# Substitutions in a minibinder against RE1-silencing transcription factor

The target is RE1-silencing transcription factor from Cacopsylla melanoneura, possibly a single domain of it.

Target sequence: MSISESYECIHCQNFHSSNVDHLVEHGQTCLSVSRPDLFRYKFVCFACTYYTYLKSNMIRHIRSHFGDKPFKCQFCDYSSVENRSLKIHLRKKHSVTDE

Starting binder: NQQEEDEGLSPEERKEKYSARVMDVMEAILYKIFPRIDAELEAAGDTSEAARKRKYDAAEKVVLKVADKYIDKGEGPLDFDEIEKILIEELKKQ

Predicted structure:
């Protein structure tokens, strides 16, 4: 059982990182990933079969995929990838204002 | 309950959501452009990886440049056919 937030590439099982940018870069170069055409598989997700040509799309995907949700509710187990989602949640579920 | 979620969006959140939509559109357009590049290179007898990479990189740079203009505005319609025409015209200027 992992104690850290380090994540393993399921394709090679030989790369670990807790940094989103490093996981994205690995998905560009992993030798264990099949890349059947030259553009759609420029970036492949470390944890599933998602692929994209655009780096920003992979960053967004990886953050949503394994719960890189830095905006934690202090009242329940809700978390989100965006501050707005947490603010909406706090107002709707816990009646919290921005003050 | 989409209306309730939209009511709670900050300006930063709206811009981030819009930017994601822009990039999804640009990806879809790139996926239409790349096969055309492949076909043109094959018809010209140039199947080298280096030539393909150069053309793909050039197309990506144009797409990202146009995407930045939409992202800087942060709002407005994203008409796929209109944006595709703009991107094709910009690619002709290479």
């Amino acid at each position: 059982m992992s104690i850290s937030e380090s994540y393993e590439c399921i394709h090679c099982q030989n790369f670990h990182s807790s940094n989103v940018d490093h996981l994205v870069e690995h998905g560009q170069t992993c030798l264990s990933v099949s890349r059947p055409d030259l553009f759609r598989y420029k970036f492949v997700c470390f944890a599933c079969t998602y692929y994209t040509y655009l780096k920003s799309n992979m960053i967004r995907h990886i953050r949503s995929h394994f719960g890189d949700k830095p905006f934690k509710c202090q009242f329940c187990d809700y978390s989100s990838v965006e501050n707005r989602s947490l603010k909406i949640h706090l107002r709707k579920k816990h009646s919290v204002t921005d003050e | 309950n989409q209306q309730e979620e939209d009511e709670g969006l900050s300006p930063e959140e709206r811009k981030e959501k819009y930017s994601a939509r822009v990039m999804d559109v640009m990806e879809a357009i790139l996926y239409k452009i790349f096969p055309r590049i492949d076909a043109e290179l094959e018809a010209a007898g140039d199947t080298s990886e280096a030539a393909r990479k150069r053309k793909y990189d050039a197309a990506e740079k144009v797409v990202l440049k146009v995407a930045d203009k939409y992202i800087d505005k942060g709002e407005g319609p994203l008409d796929f056919d209109e944006i595709e025409k703009i991107l094709i015209e910009e690619l002709k200027k290479q």

Every structure and binding effect described here is a computed prediction, not a laboratory measurement.

## p.Glu49Thr and p.Lys53Glu

Problem: The starting binder is our first reference, the best design so far. What happens when its helix 3 loses one charge and reverses another?

Solution: The pair is predicted to boost binding and becomes the reference. Binder Glu49 only grazed target Leu38, and Lys53 had no lasting contact; both replacements lie against target Phe39. The binder shifts, gaining contacts with target Tyr50 and Tyr53 but losing a salt bridge to Lys42. Covering the Phe39 ring may help, though neither substitution can be credited alone.

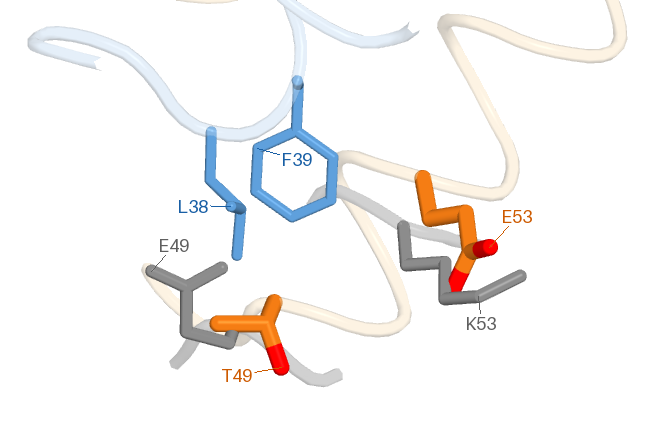
Substitutions p.Glu49Thr and p.Lys53Glu near target Leu38 and Phe39, with old side chains gray, new ones orange and target residues blue. Only one of the repeated predictions is pictured each time, with dashes for its possible hydrogen bonds; only those that persist from model to model count as bonds in the text.

## p.Ile86Val

Problem: Does trimming one carbon from binder helix 4 matter?

Solution: Predicted binding is essentially unchanged, and the reference stays. Neither isoleucine nor valine keeps contact with the target here.

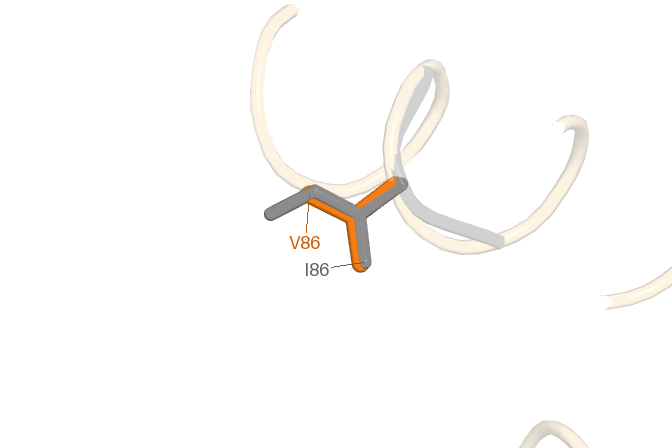
Substitution p.Ile86Val, with the old binder overlaid on the new pose and no target residue near enough to draw.

## p.Ala20Asp and p.Pro35Asp

Problem: What do two aspartates do in binder helix 2?

Solution: Together they are predicted to boost binding, and both are kept. Binder Ala20 and Pro35 merely rested against target Arg60 and Arg40, respectively; each aspartate now forms a salt bridge with its arginine. Charge pairing is a plausible explanation, and removing proline may also steady the helix.

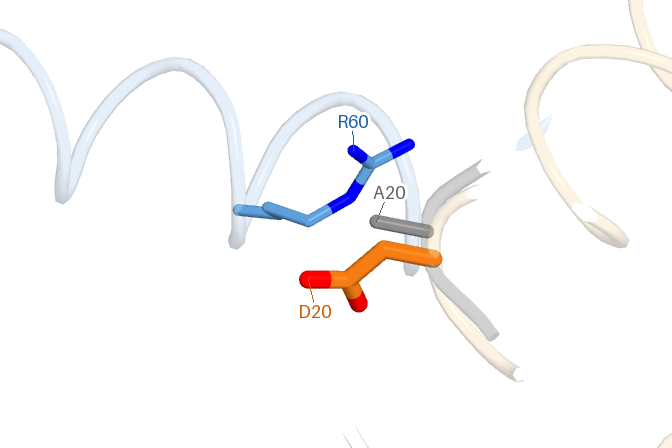
Substitution p.Ala20Asp beside target Arg60.

## p.Glu27Asn

Problem: What if this helix 2 glutamate becomes a shorter, neutral amide?

Solution: Modelled binding holds level, so the reference keeps Glu27. Asparagine retains the hydrogen bond to target Thr52 and contact with Leu54, but loses hydrogen bonds to Tyr50 and Asn57. Those two apparently add little.

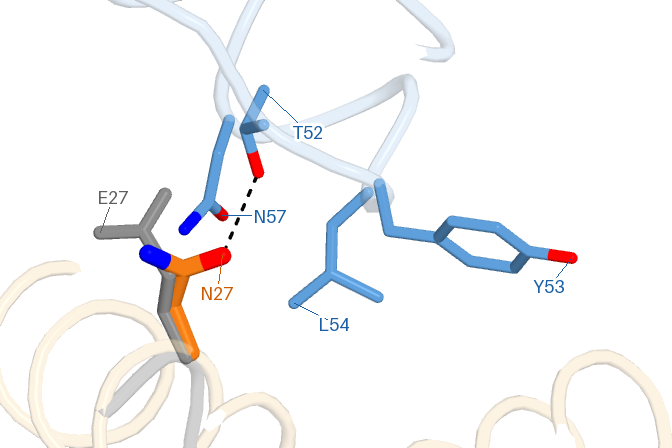
Substitution p.Glu27Asn with target Thr52, Tyr53, Leu54 and Asn57, the old binder overlaid on the new pose.

## p.Tyr31Phe and p.Tyr56Phe

Problem: Two binder tyrosines, in helices 2 and 3, lose their hydroxyls. What follows?

Solution: The change is predicted to diminish binding and is dropped. Binder position 31 loses its hydrogen bonds to the backbone of target Arg40 and Tyr53, along with packing against Tyr53. Position 56 lets go of Arg40 but still meets target Phe39 and Tyr53. This mutant alone cannot tell us which loss matters.

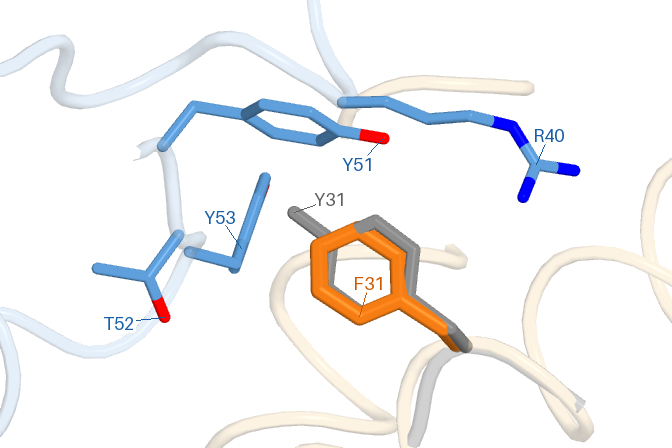
Substitution p.Tyr31Phe with target Arg40, Tyr51, Thr52 and Tyr53, the old binder overlaid on the new pose.

## p.Asp35Asn

Problem: How does neutralizing binder Asp35 play out?

Solution: No clear change in binding is predicted, and Asp35 stays. A hydrogen bond replaces the salt bridge to target Arg40, suggesting that a neutral polar partner suffices.

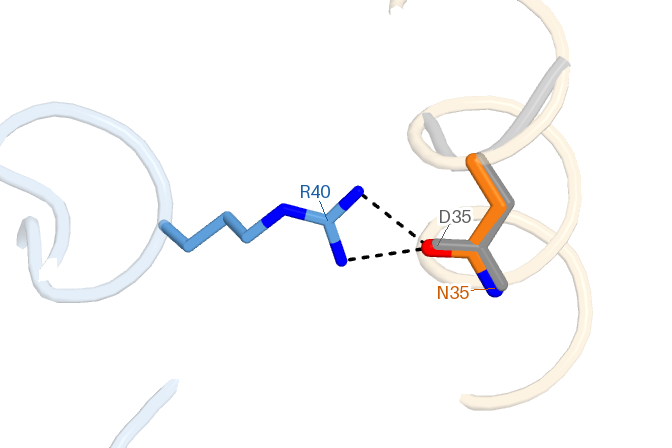
Substitution p.Asp35Asn beside target Arg40, the old binder overlaid on the new pose.

## p.Glu27Pro and p.Tyr56Arg

Problem: Suppose binder helix 2 takes a proline and helix 3 an arginine. What then?

Solution: This is predicted to diminish binding sharply, and neither is kept. Binder Glu27 hydrogen-bonded to target Tyr50, Thr52 and Asn57, while Tyr56 lay against Phe39, Arg40 and Tyr53. The mutant cannot be placed reliably. Proline may distort the helix, and arginine may repel target Arg40.

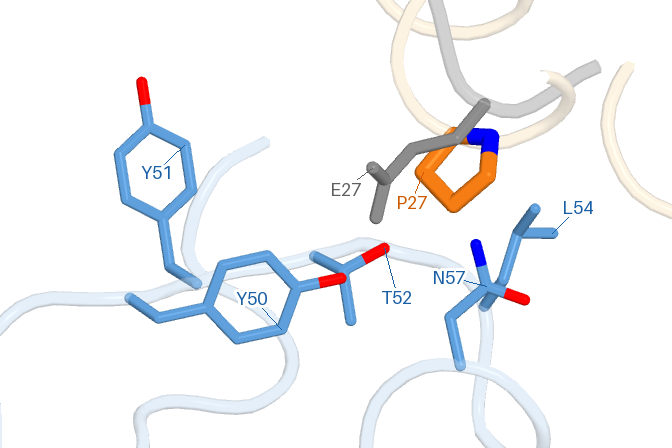
Substitution p.Glu27Pro, superimposed on the earlier pose, with target Tyr50, Tyr51, Thr52, Leu54 and Asn57.

## p.Phe34Met and p.Glu60Phe

Problem: What if binder helix 2 gives up a ring and helix 3 gains one?

Solution: Predicted binding diminishes greatly, so the reference stands. Met34 still touches target Arg40 and Tyr53, and Phe60 still touches Tyr53 and Leu54, so their own contacts do not explain it. Nearby, binder Leu30 leaves target Leu54, and binder Tyr31 trades its hydrogen bond to the Arg40 backbone for one to Thr52. Disturbed neighbors may be the cost.

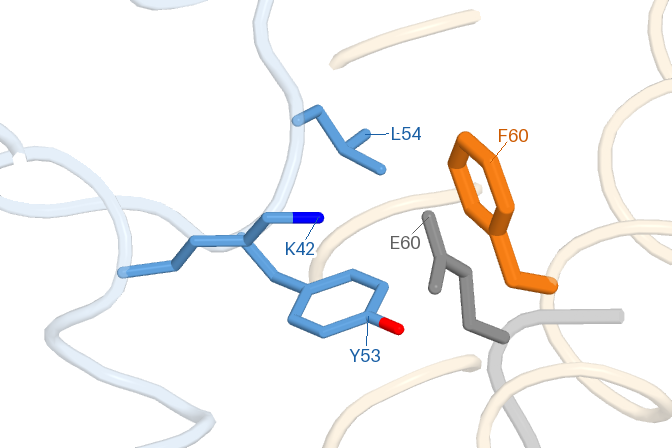
Substitution p.Glu60Phe near target Lys42, Tyr53 and Leu54.

## p.Asp20Glu and p.Tyr31His

Problem: How does binder helix 2 fare with a longer acid and a smaller ring?

Solution: The pair is expected to diminish binding and is set aside. Binder Glu20 touches target Arg60 without the former salt bridge. His31 keeps only target Tyr51, losing both backbone hydrogen bonds. Either position may need a particular reach.

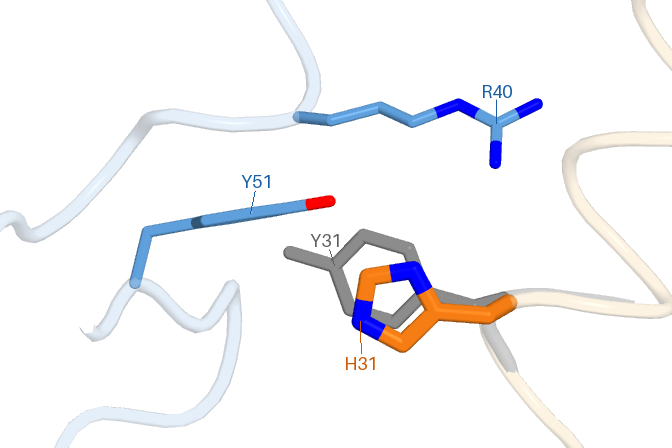
Substitution p.Tyr31His with target Arg40 and Tyr51, the old binder overlaid on the new pose.

## p.Phe34His

Problem: What does a polar ring do at this helix 2 position?

Solution: It is predicted to diminish binding steeply, and Phe34 stays. Phenylalanine spanned target Arg40 and Tyr53, whereas histidine reaches only Tyr53. Binder Tyr31 also loses its hold on Arg40, suggesting that the larger, nonpolar ring supports its neighbor's contacts.

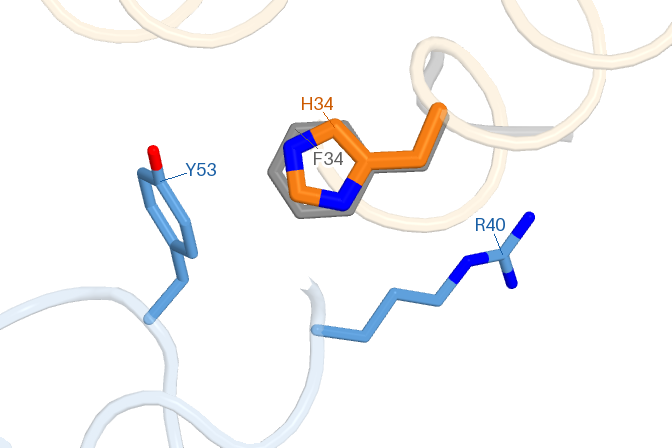
Substitution p.Phe34His beside target Arg40 and Tyr53.

## p.Tyr56Phe

Problem: What if only the helix 3 tyrosine loses its hydroxyl?

Solution: This substitution is predicted to boost binding and joins the reference. Phe56 keeps target Phe39 and Tyr53 while giving up packing and a hydrogen bond with Arg40; binder Glu27 also loses its bond to target Asn57. Lost contacts do not explain a gain, but the hydroxyl may have been costly to bury. The earlier double phenylalanine result now points to p.Tyr31Phe as the harmful change.

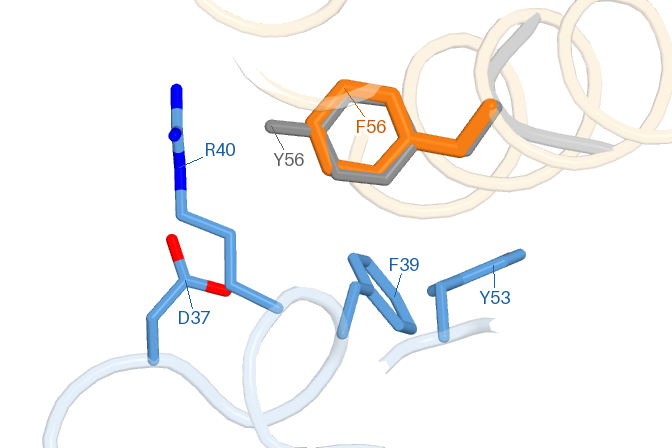
Substitution p.Tyr56Phe among target Asp37, Phe39, Arg40 and Tyr53.

## p.Tyr31Lys and p.Glu60Lys

Problem: What comes of placing lysines in binder helices 2 and 3?

Solution: Binding is predicted to diminish severely, and both are discarded. The binder shifts, and Lys31 only brushes target Arg40, without tyrosine's backbone hydrogen bonds. Lys60 still meets target Tyr53 and Leu54 but sits near Lys42, which probably repels it.

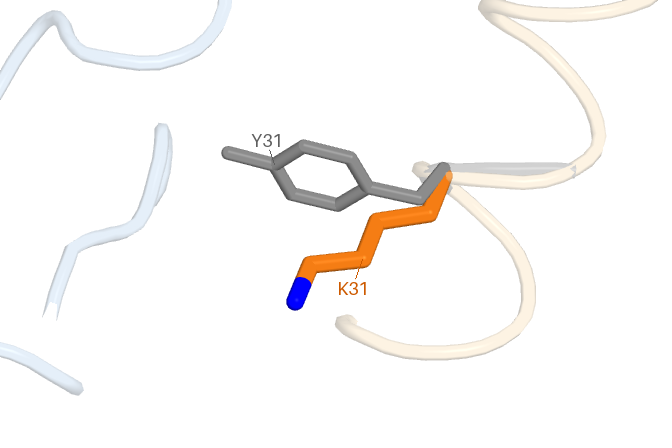
Substitution p.Tyr31Lys, with the old binder overlaid on the new pose and no target residue near enough to draw.

## p.Met23Asp and p.Tyr31Pro

Problem: How does binder helix 2 respond to an aspartate and a proline?

Solution: Computed binding is greatly diminished, so neither is adopted. Binder Met23 made a backbone hydrogen bond to target Asn57, and Tyr31 bridged Arg40 and Tyr53. No dependable pose emerges for the mutant. Proline removes the tyrosine ring and may kink the helix, though the aspartate could contribute.

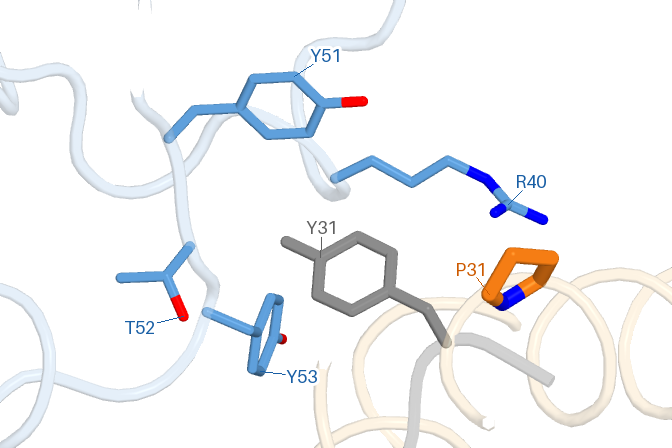
Substitution p.Tyr31Pro, superimposed on the earlier pose, with target Arg40, Tyr51, Thr52 and Tyr53.

## p.Glu27Thr and p.Asp35Tyr

Problem: Two acids in binder helix 2 become hydroxyl-bearing residues. What is the effect?

Solution: They are predicted to diminish binding markedly, and the acids stay. Glu27 hydrogen-bonded to target Tyr50 and Thr52, and Asp35 paired with Arg40; the mutant's placement is uncertain. Each position tolerated asparagine, so threonine's branching, tyrosine's bulk or losing both charges together may be responsible.

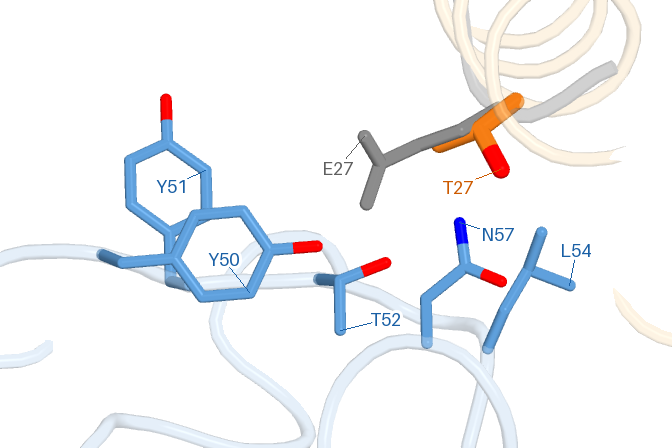
Substitution p.Glu27Thr, superimposed on the earlier pose, with target Tyr50, Tyr51, Thr52, Leu54 and Asn57.

## p.Asp20Pro

Problem: What does proline do earlier in binder helix 2?

Solution: It is predicted to diminish binding heavily and is not kept. Asp20 formed a salt bridge with target Arg60, while the mutant has no trustworthy pose. Since alanine once served here, helix disruption probably adds to the lost charge.

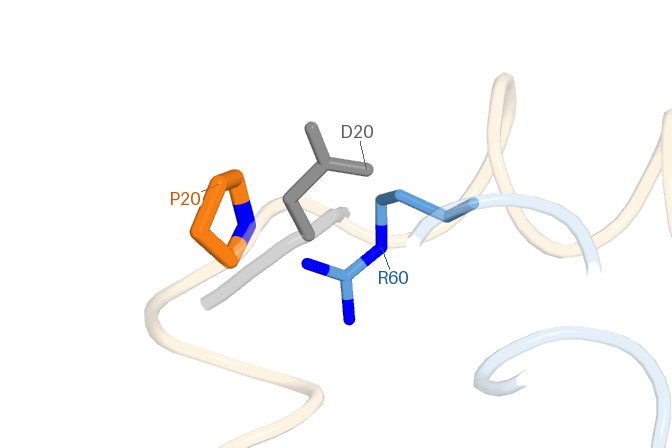
Substitution p.Asp20Pro, superimposed on the earlier pose, with target Arg60.

## p.Phe34Arg

Problem: What if arginine replaces this helix 2 ring?

Solution: Modelled binding diminishes drastically, and the reference stands. Phe34 lay against target Arg40 and Tyr53; with arginine, the binder finds no convincing placement. A positive charge beside Arg40 is probably a poor exchange for nonpolar packing.

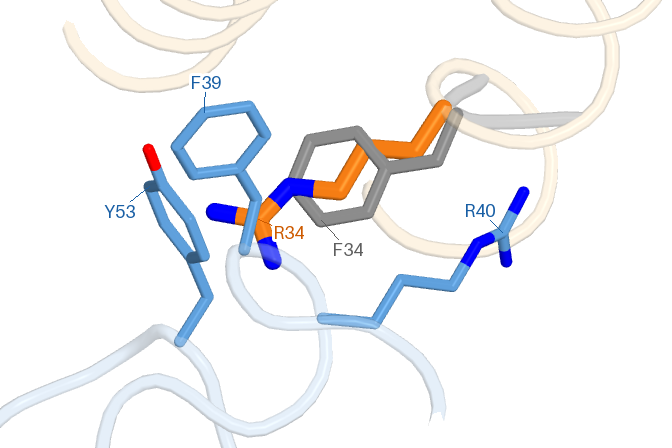
Substitution p.Phe34Arg, superimposed on the earlier pose, with target Phe39, Arg40 and Tyr53.

## p.Arg52Leu and p.Glu53Val

Problem: What happens when two charged residues in binder helix 3 turn hydrophobic?

Solution: The pair is predicted to diminish binding strongly and is dropped. Both positions still touch target Phe39, but the salt bridge from binder Arg52 to target Asp37 disappears. Binder Tyr31 also loses its Arg40 contacts and its packing against Tyr53. The bridge may help position this target loop, although neither substitution is tested alone.

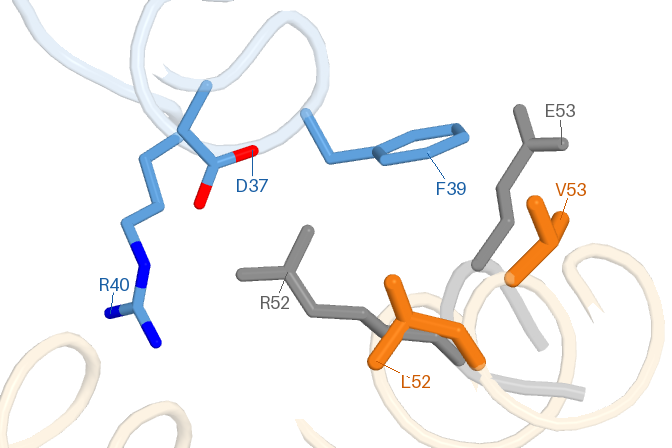
Substitutions p.Arg52Leu and p.Glu53Val near target Asp37, Phe39 and Arg40.

## What the target wants from a binder

The best design carries p.Ala20Asp, p.Pro35Asp, p.Glu49Thr, p.Lys53Glu and p.Tyr56Phe. Together they are predicted to boost binding greatly over the start, with a confidently modelled interface.

Final binder: NQQEEDEGLSPEERKEKYSDRVMDVMEAILYKIFDRIDAELEAAGDTSTAARERKFDAAEKVVLKVADKYIDKGEGPLDFDEIEKILIEELKKQ

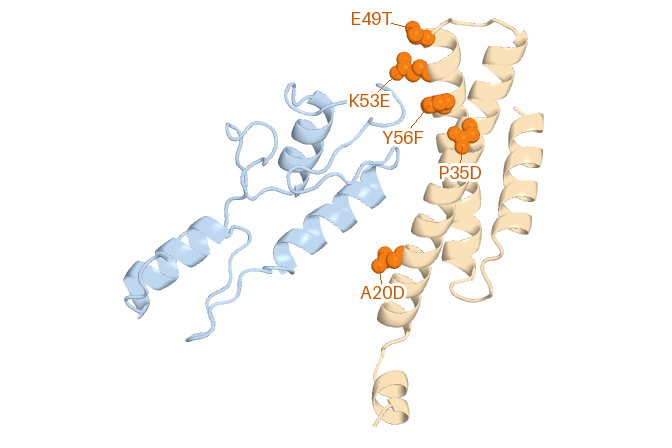
The final complex, with the target pale blue, the binder pale orange and side chains that differ from the start as orange spheres.

The predictions favor an aromatic center on the binder. Tyr31 supplies a hydroxyl for the backbone of target Arg40 and Tyr53, Phe34 lies against those same residues, and Phe56 meets target Phe39 and Tyr53. Binder Thr49, Arg52 and Glu53 also cover Phe39, while binder Leu30 and Glu60 cover target Tyr53 and Leu54.

Around that center, they favor complementary polar groups: binder Asp20 and Asp24 for target Arg60, binder Arg52 for target Asp37, aspartate or asparagine at 35 for target Arg40, and glutamate or asparagine at 27 for target Thr52.

They disfavor histidine or arginine at binder position 34 and proline at 20. Paired substitutions also argue, less directly, against replacing Tyr31, placing proline at 27, putting positive charge at 56 or 60, and making both 52 and 53 hydrophobic.